Designing a minibinder for Paenibacillus SecB

A leucine set among acidic residues marks the binding site on the target, the protein export chaperone SecB from Paenibacillus. All structures and binding changes here are computed predictions, not measurements.

Target sequence: MKKQKMIKEYFYEDGSLRDIYIMHASQLDWESIFEYLDKNNIQYKITKDGELVNERAINQLMKLRQDYSLNISIDYKGISVSGYFYDADQIEFDIVPEQIQTEDAVDSLIEFMKDISKQINKEVILTEELDIENECFRVTPSGTINFL

Starting 93-residue minibinder: MKRFRLRVKPFDKDDGELRPVELDDEDADSLMRKLLKILYRQDARRVEARKDGDAVIAEATGDDPEEIAPKIFMRLLKILSGKDFEIEVEELD

In silico complex, binder last:
């Protein structure tokens, strides 16, 4: 699919977000994602009620989520990727379509999804906001992009 | 920070009239999960949800419920496309 068509089809600006899902995730998958971010010098921060924390143990982060506003913010080549530590068995991020309006931004997003998919050996799925049943496309660990 | 309760009740629009929808367990679970995520995206904490008859109740601690409720309503309108719903907001002590 051509990148300009992807922008029009999946990243149109309507005030909503787009979600990135990894189903059947584990604590090890989160640990692998943190290793990927660190190894590649990708800037990220985790905040608790707006203040930076150094905690990276996912079981501790999930406990904090219960009592605090807990967020991860990743800056991947100018794309803001946000996470909220909702569940232990599903990893979920969101992105803002307003940042995915050029072919370079599409390439960067797909690169991020491919890198994560390869790192954890699981599919990475882009969907409409909070709508796992409205899948846009997914990336496999082999680097294949499957459109629906 | 305030403790508050949201009650979300779906309706069907039929020939211009709103009719209550029976909320089976699967639909209630789906709505509860969506409300939890919307609330967490609004920086809420201590979020709990449960089915209550034909409605779902979510309770959370967060910013002023008068400021949060319209944002949640707009997100639900987008996410529940094709369905009408009622949202009630109550501040708890």
């Amino acid at each position: 699919m051509k990148k300009q068509k992807m922008i029009k089809e999946y990243f149109y600006e309507d005030g909503s977000l787009r979600d990135i899902y990894i189903m059947h995730a584990s604590q090890l998958d989160w640990e692998s994602i943190f290793e990927y971010l660190d190894k590649n010098n990708i800037q990220y921060k985790i905040t608790k009620d707006g203040e930076l924390v150094n905690e990276r143990a996912i079981n501790q982060l999930m406990k904090l989520r219960q009592d605090y506003s807990l967020n991860i913010s990743i800056d991947y080549k100018g794309i803001s990727v946000s996470g909220y530590f909702y569940d232990a068995d599903q990893i979920e991020f969101d992105i803002v379509p307003e940042q995915i309006q050029t072919e370079d931004a599409v390439d960067s997003l797909i690169e991020f999804m491919k890198d994560i998919s390869k790192q954890i050996n699981k599919e990475v799925i882009l969907t409409e906001e909070l709508d796992i049943e409205n899948e846009c496309f997914r990336v496999t660990p082999s680097g294949t992009i499957n459109f629906l | 920070m305030k403790r508050f309760r949201l009650r979300v009740k779906p309706f069907d629009k039929d020939d211009g009239e709103l009719r209550p929808v029976e909320l089976d367990d699967e639909d209630a679970d789906s709505l509860m999960r969506k409300l939890l995520k919307i609330l967490y995206r609004q920086d809420a904490r201590r979020v709990e949800a449960r089915k209550d008859g034909d409605a779902v109740i979510a309770e959370a601690t967060g910013d002023d419920p008068e400021e949060i409720a319209p944002k949640i309503f707009m997100r639900l309108l987008k996410i529940l496309s094709g369905k009408d719903f009622e949202i009630e907001v109550e501040e708890l002590d």

That leucine is the target's Leu130, and the binder initially meets it with Lys37, Ile38 and Arg41 from its first helix and Ile79 from its second. Each mutant below alters the binder and is compared with the reference, the best design so far.

How does the Arg75→Thr mutant bind compared with the starting design? It is predicted to bind more tightly, and becomes the reference. This second-helix arginine hydrogen-bonds to the target's Gly15 backbone and forms a salt bridge with Glu129, whereas threonine only grazes Glu129 and Leu130. The contacts do not explain the gain.

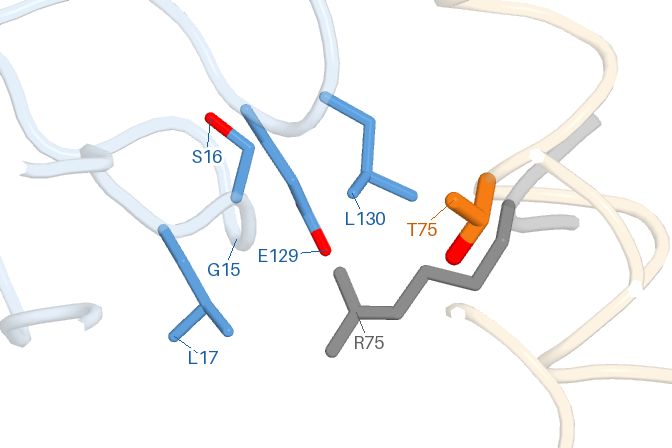
Arg75→Thr, with the old side chain gray, the new one orange, and target residues including Gly15, Glu129 and Leu130 blue. The close-ups each come from a single predicted structure, whose polar contacts are dashed; a bond that most other predictions lack is treated as absent in the text.

Does Asp43→Gly leave binding better or worse? Better, by prediction, and the mutation stays. This loop position loses its hydrogen bond to the target's Ser69. Shedding a negative charge near an acidic surface, or freeing the loop's backbone, may outweigh that loss.

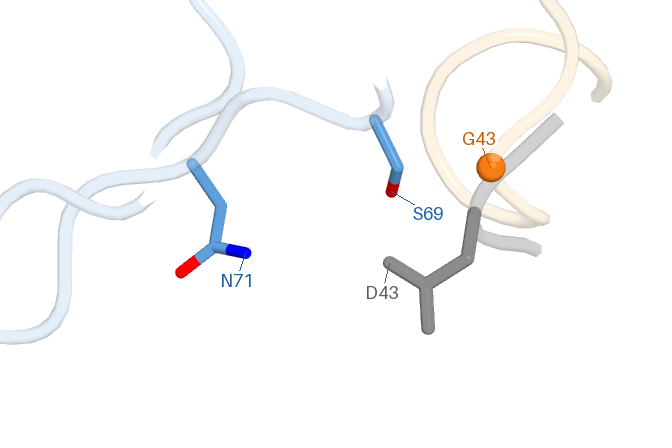
Asp43→Gly beside the target's Ser69 and Asn71.

How does Lys34→Glu stack up against the reference? Far behind it in modelled binding, so lysine stays. Either side chain merely brushes the target's Leu130 from the first helix. Charge is the likely cause, since the acidic residues around that leucine should repel glutamate.

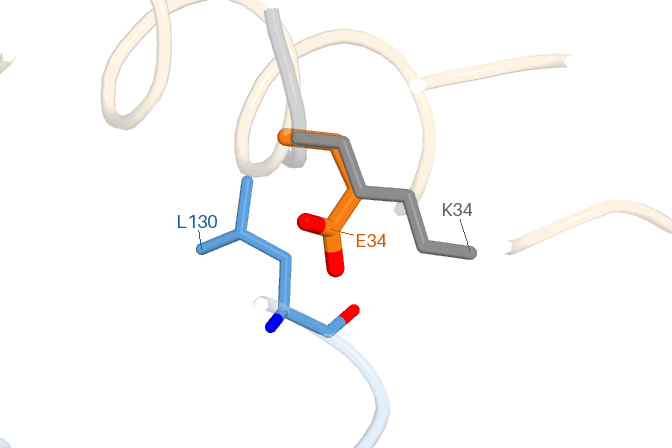
Lys34→Glu near the target's Leu130.

Does Arg45→Phe reduce affinity? No, predicted affinity is about the same, and the reference stands. Phenylalanine still lies against the target's Asp67 and Tyr68, but lacks the loop arginine's salt bridge to Asp49 and hydrogen bond to the Asp67 backbone. New polar contacts from the binder's Arg41 and Gly43 may compensate.

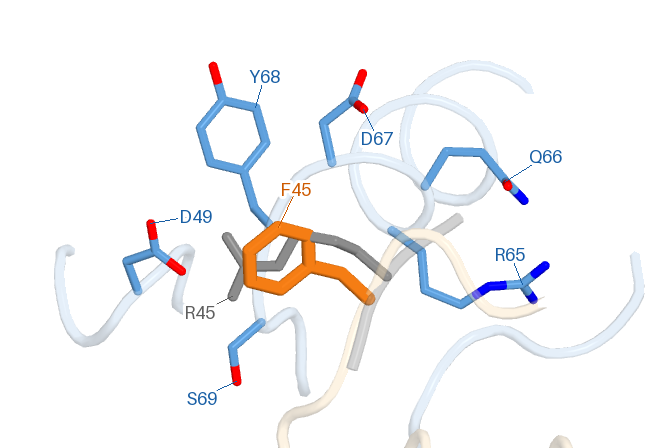
Arg45→Phe with the target's Asp49, Asp67 and Tyr68.

In what direction, if any, do Lys34→Met and Ile79→Tyr move binding? Downward, as computed, so neither is kept. Methionine, like lysine, scarcely reaches the target's Leu130. Tyrosine adds a hydrogen bond to the target's Glu129 but gives up isoleucine's contact with Leu130. Either that loss or the missing positive charge could be responsible.

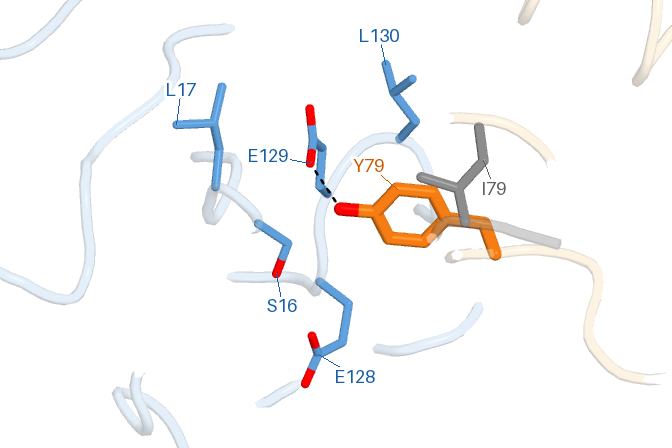
Ile79→Tyr beside the target's Glu129 and Leu130.

Would Arg45→Tyr with Glu66→Lys be expected to raise or lower binding? Neither; predicted binding hardly changes, and the pair is set aside. Tyrosine preserves packing along the target's Gln66, Asp67 and Tyr68 without the Asp49 salt bridge, suggesting that bridge is dispensable. The binder's own position 66, in the second helix, makes no lasting target contact either way.

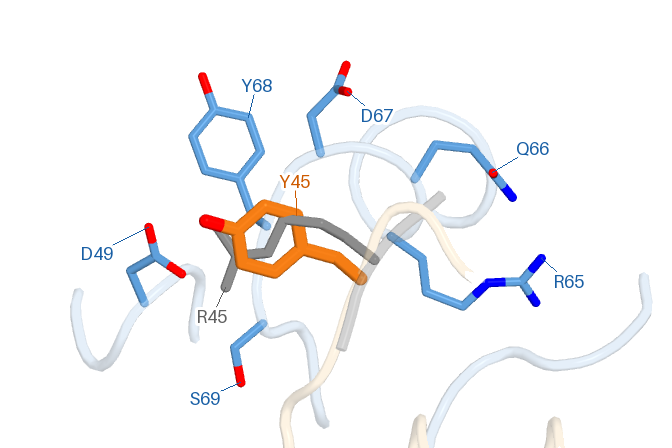
Arg45→Tyr with the target's Asp49, Gln66, Asp67 and Tyr68.

How does the mutant with Lys78→Arg and Ser81→Lys bind? More tightly than the reference, by prediction, and both mutations carry forward. In the second helix, Arg78 stays against the target's Gly15 and Ser16, trading a hydrogen bond to the Gly15 backbone for a salt bridge with Glu129. Loop position 81, previously unengaged, now pairs with the target's Glu128 and Asp131. Both changes suit an acidic patch, though their shares cannot be separated.

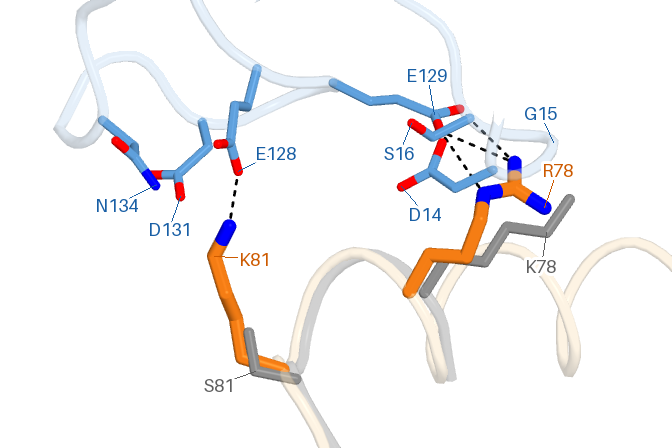
Lys78→Arg and Ser81→Lys with the target's Gly15, Ser16, Glu128, Glu129 and Asp131.

Do Lys34→Tyr and Arg45→Trp leave binding better or worse? Worse, as modelled, and both are dropped. Tyrosine settles against the target's Leu130, while tryptophan covers Gln66 through Ser69 but forfeits arginine's bonds to Asp49 and Asp67. The extra packing perhaps cannot repay the removal of two positive charges.

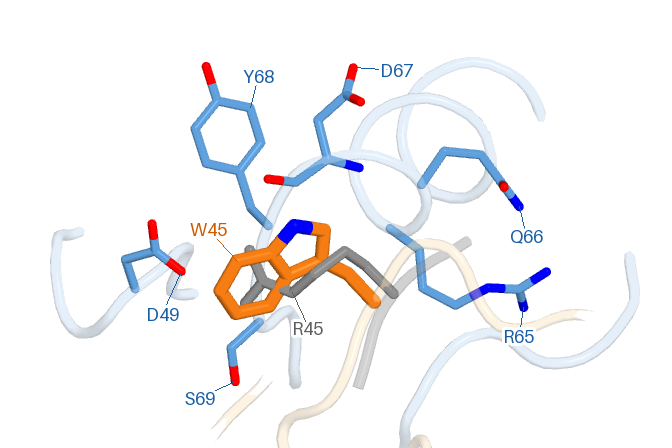
Arg45→Trp with the target's Asp49 and Arg65 through Ser69.

Where does Lys37→Ile with Arg41→Trp stand against the reference? Far behind on predicted binding, so the reference holds. Isoleucine keeps contact with the target's Tyr86 and Leu130 but loses the salt bridge to Glu92. Tryptophan rests on the target's Glu129 and Leu130, abandoning arginine's bridges to Asp94 and Glu129 and its packing against Leu17 and Tyr84. Hydrophobic contact seems a poor substitute for these charge pairs.

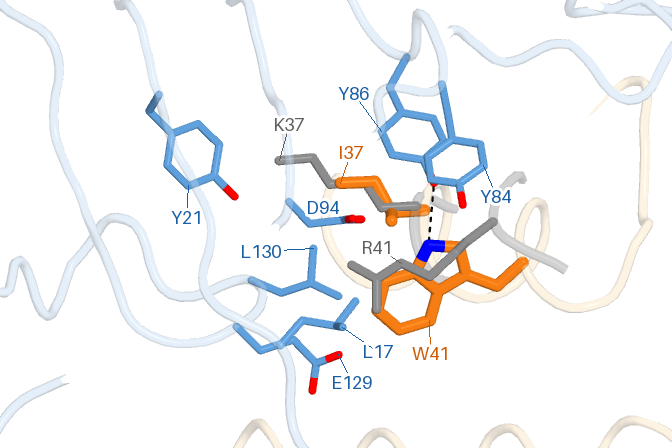
Lys37→Ile and Arg41→Trp with the target's Tyr84, Tyr86, Asp94, Glu129 and Leu130.

Do Arg41→Trp, Arg46→Met, Arg78→Ser and Lys81→Asn together reduce affinity? Yes, predicted affinity falls sharply, and none is retained. All four original side chains form salt bridges, including one from loop residue Arg46 to the target's Asp67. Losing them plausibly explains the fall, but the mutant cannot be placed reliably on the target, so its contacts are unknown.

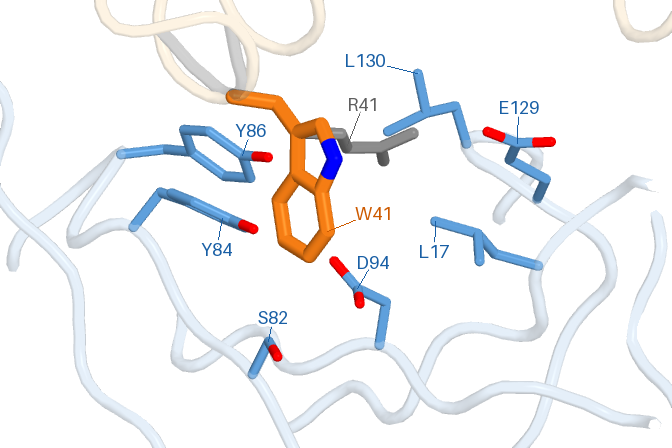
Arg41→Trp, with the mutant laid onto the earlier design's pose, near the target's Tyr84, Asp94 and Glu129.

Which way, if any, do Ser30→Lys, Leu35→Val, Ile38→Leu and Phe73→Tyr move binding? Upward, as computed, making this the reference. Lys30, in the first helix, forms a salt bridge with the target's Glu133, where serine had no lasting contact. Leu38 lies against the target's Leu130 as isoleucine did, and helical positions 35 and 73 stay out of steady contact. Elsewhere, the binder's Lys34 gains a hydrogen bond to the Leu130 backbone and its Lys81 loses its bridges. No single mutation can take the credit.

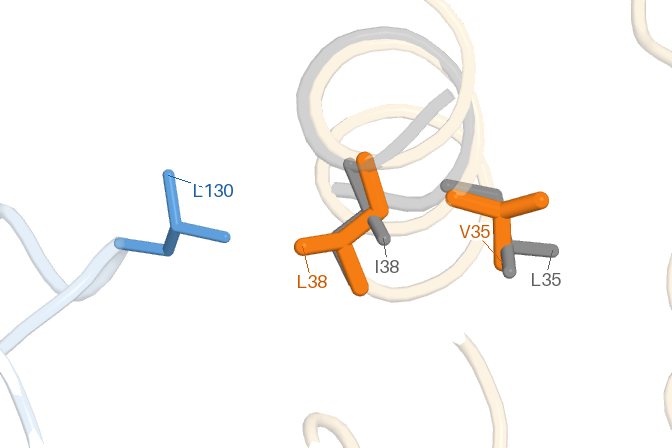
Ile38→Leu and Leu35→Val with the target's Leu130.

Should Arg46→Gln raise or lower binding? Neither; it is expected to stay about level, and arginine remains. The backbone-to-backbone hydrogen bond with the target's Gln66 survives, and a hydrogen bond replaces the salt bridge to Asp67. A neutral polar side chain appears sufficient here.

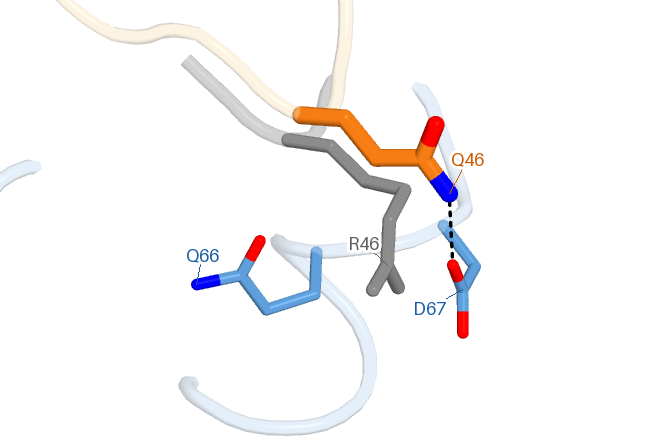
Arg46→Gln beside the target's Gln66 and Asp67.

How does the mutant combining Lys34→Val, Lys37→Tyr, Arg41→Ala and Gly43→Asn bind? Far more weakly than the reference, by prediction, and it is discarded. It removes the side chains that bond to the target's Leu130 backbone, Glu92 and Glu129, and replaces the loop glycine near the target's Ser69. Stripping three positive charges from one helix is a likely cause, but no dependable bound arrangement emerges to confirm it.

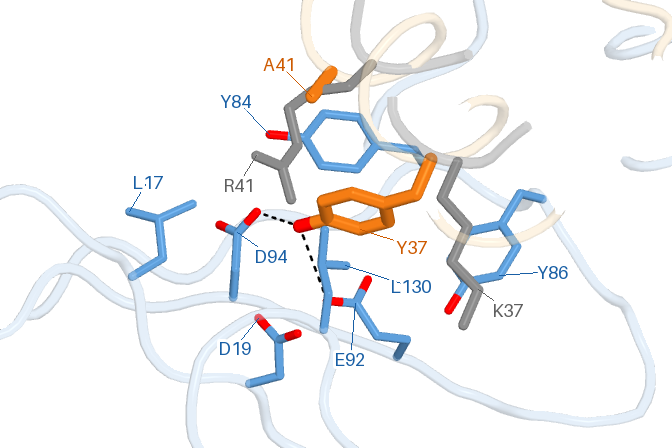
Lys37→Tyr and Arg41→Ala with the target's Tyr84, Tyr86, Glu92 and Leu130.

Is binding better or worse with Arg41→Trp and Ile79→Arg? Much worse, as modelled, so neither is adopted. Tryptophan hydrogen-bonds to the target's Tyr86 but loses the Tyr84 packing and Glu129 salt bridge. Arg79 keeps isoleucine's contact with the target's Leu130 and adds bridges to Asp14 and Glu129. Net charge is unchanged, which suggests that placement of the charge matters too.

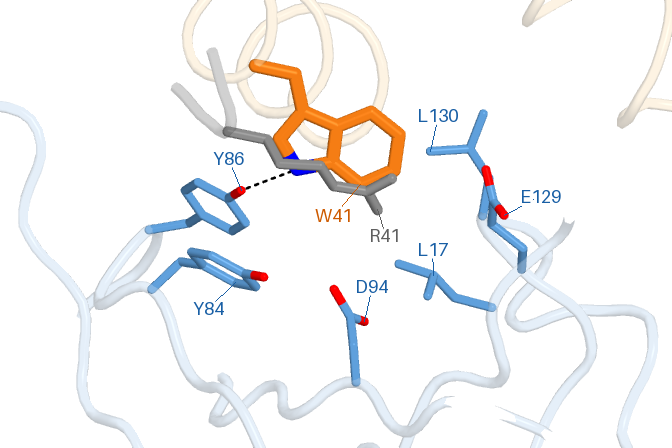
Arg41→Trp with the target's Tyr84, Tyr86 and Glu129.

How does Tyr40→Met compare with the reference? Roughly level in predicted binding, and tyrosine stays. From the first helix, both side chains rest against the target's Arg65 and Tyr86, so an aromatic ring seems unnecessary.

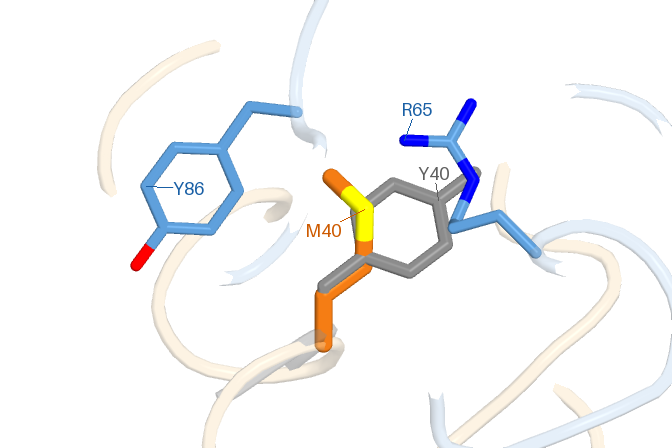
Tyr40→Met beside the target's Arg65 and Tyr86.

Does Tyr40→Arg reduce affinity? Yes, computed affinity drops, and the mutation is left out. Arginine keeps both packing partners and adds a hydrogen bond to the backbone of the target's Arg65, but it brings two positive charges close together. Repulsion probably outweighs the new bond.

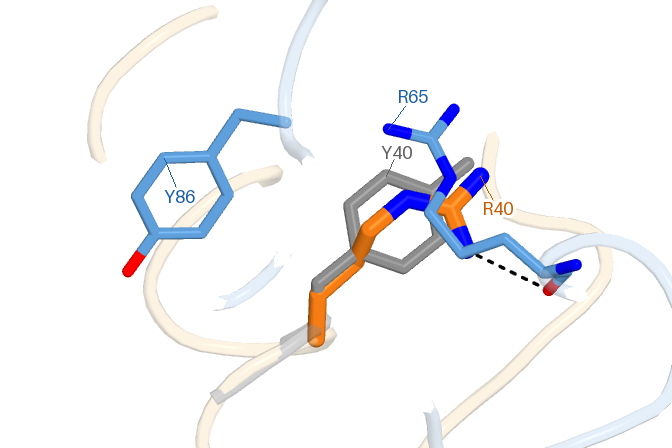
Tyr40→Arg beside the target's Arg65 and Tyr86.

The best design overall carries Ser30→Lys, Leu35→Val, Ile38→Leu, Asp43→Gly, Phe73→Tyr, Arg75→Thr, Lys78→Arg and Ser81→Lys. It is predicted to bind far better than the start, with a confidently modelled interface.

Final sequence: MKRFRLRVKPFDKDDGELRPVELDDEDADKLMRKVLKLLYRQGARRVEARKDGDAVIAEATGDDPEEIAPKIYMTLLRILKGKDFEIEVEELD

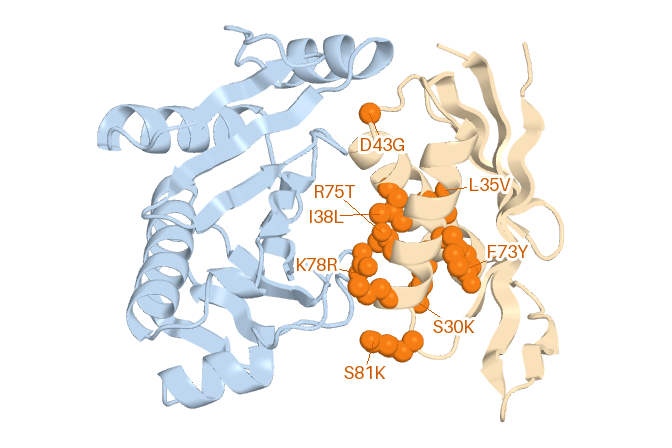
The whole final complex, with the target pale blue, the binder pale orange, and side chains that differ from the start as orange spheres.

The predictions favor a binder that surrounds the target's Leu130 with aliphatic side chains, here Leu38 and Ile79, and meets the nearby acids with well-placed positive charges. The binder's Lys34, Lys37 and Arg41 appear to carry the interface: every mutant replacing any of them fares worse, although only Lys34 is changed alone. Lys30, Arg78 and Lys81 fit the same pattern, each as part of a favorable combination.

Elsewhere on the binder, the predictions favor glycine over aspartate at 43, and accept arginine, phenylalanine or tyrosine at 45, arginine or glutamine at 46, and an uncharged packing residue at 40. They argue against an acid at 34, against trading the central salt bridges for hydrophobic bulk, and against positive charge used indiscriminately: threonine is preferred to arginine at 75, and arginine is disfavored at 40, where it faces the target's own Arg65.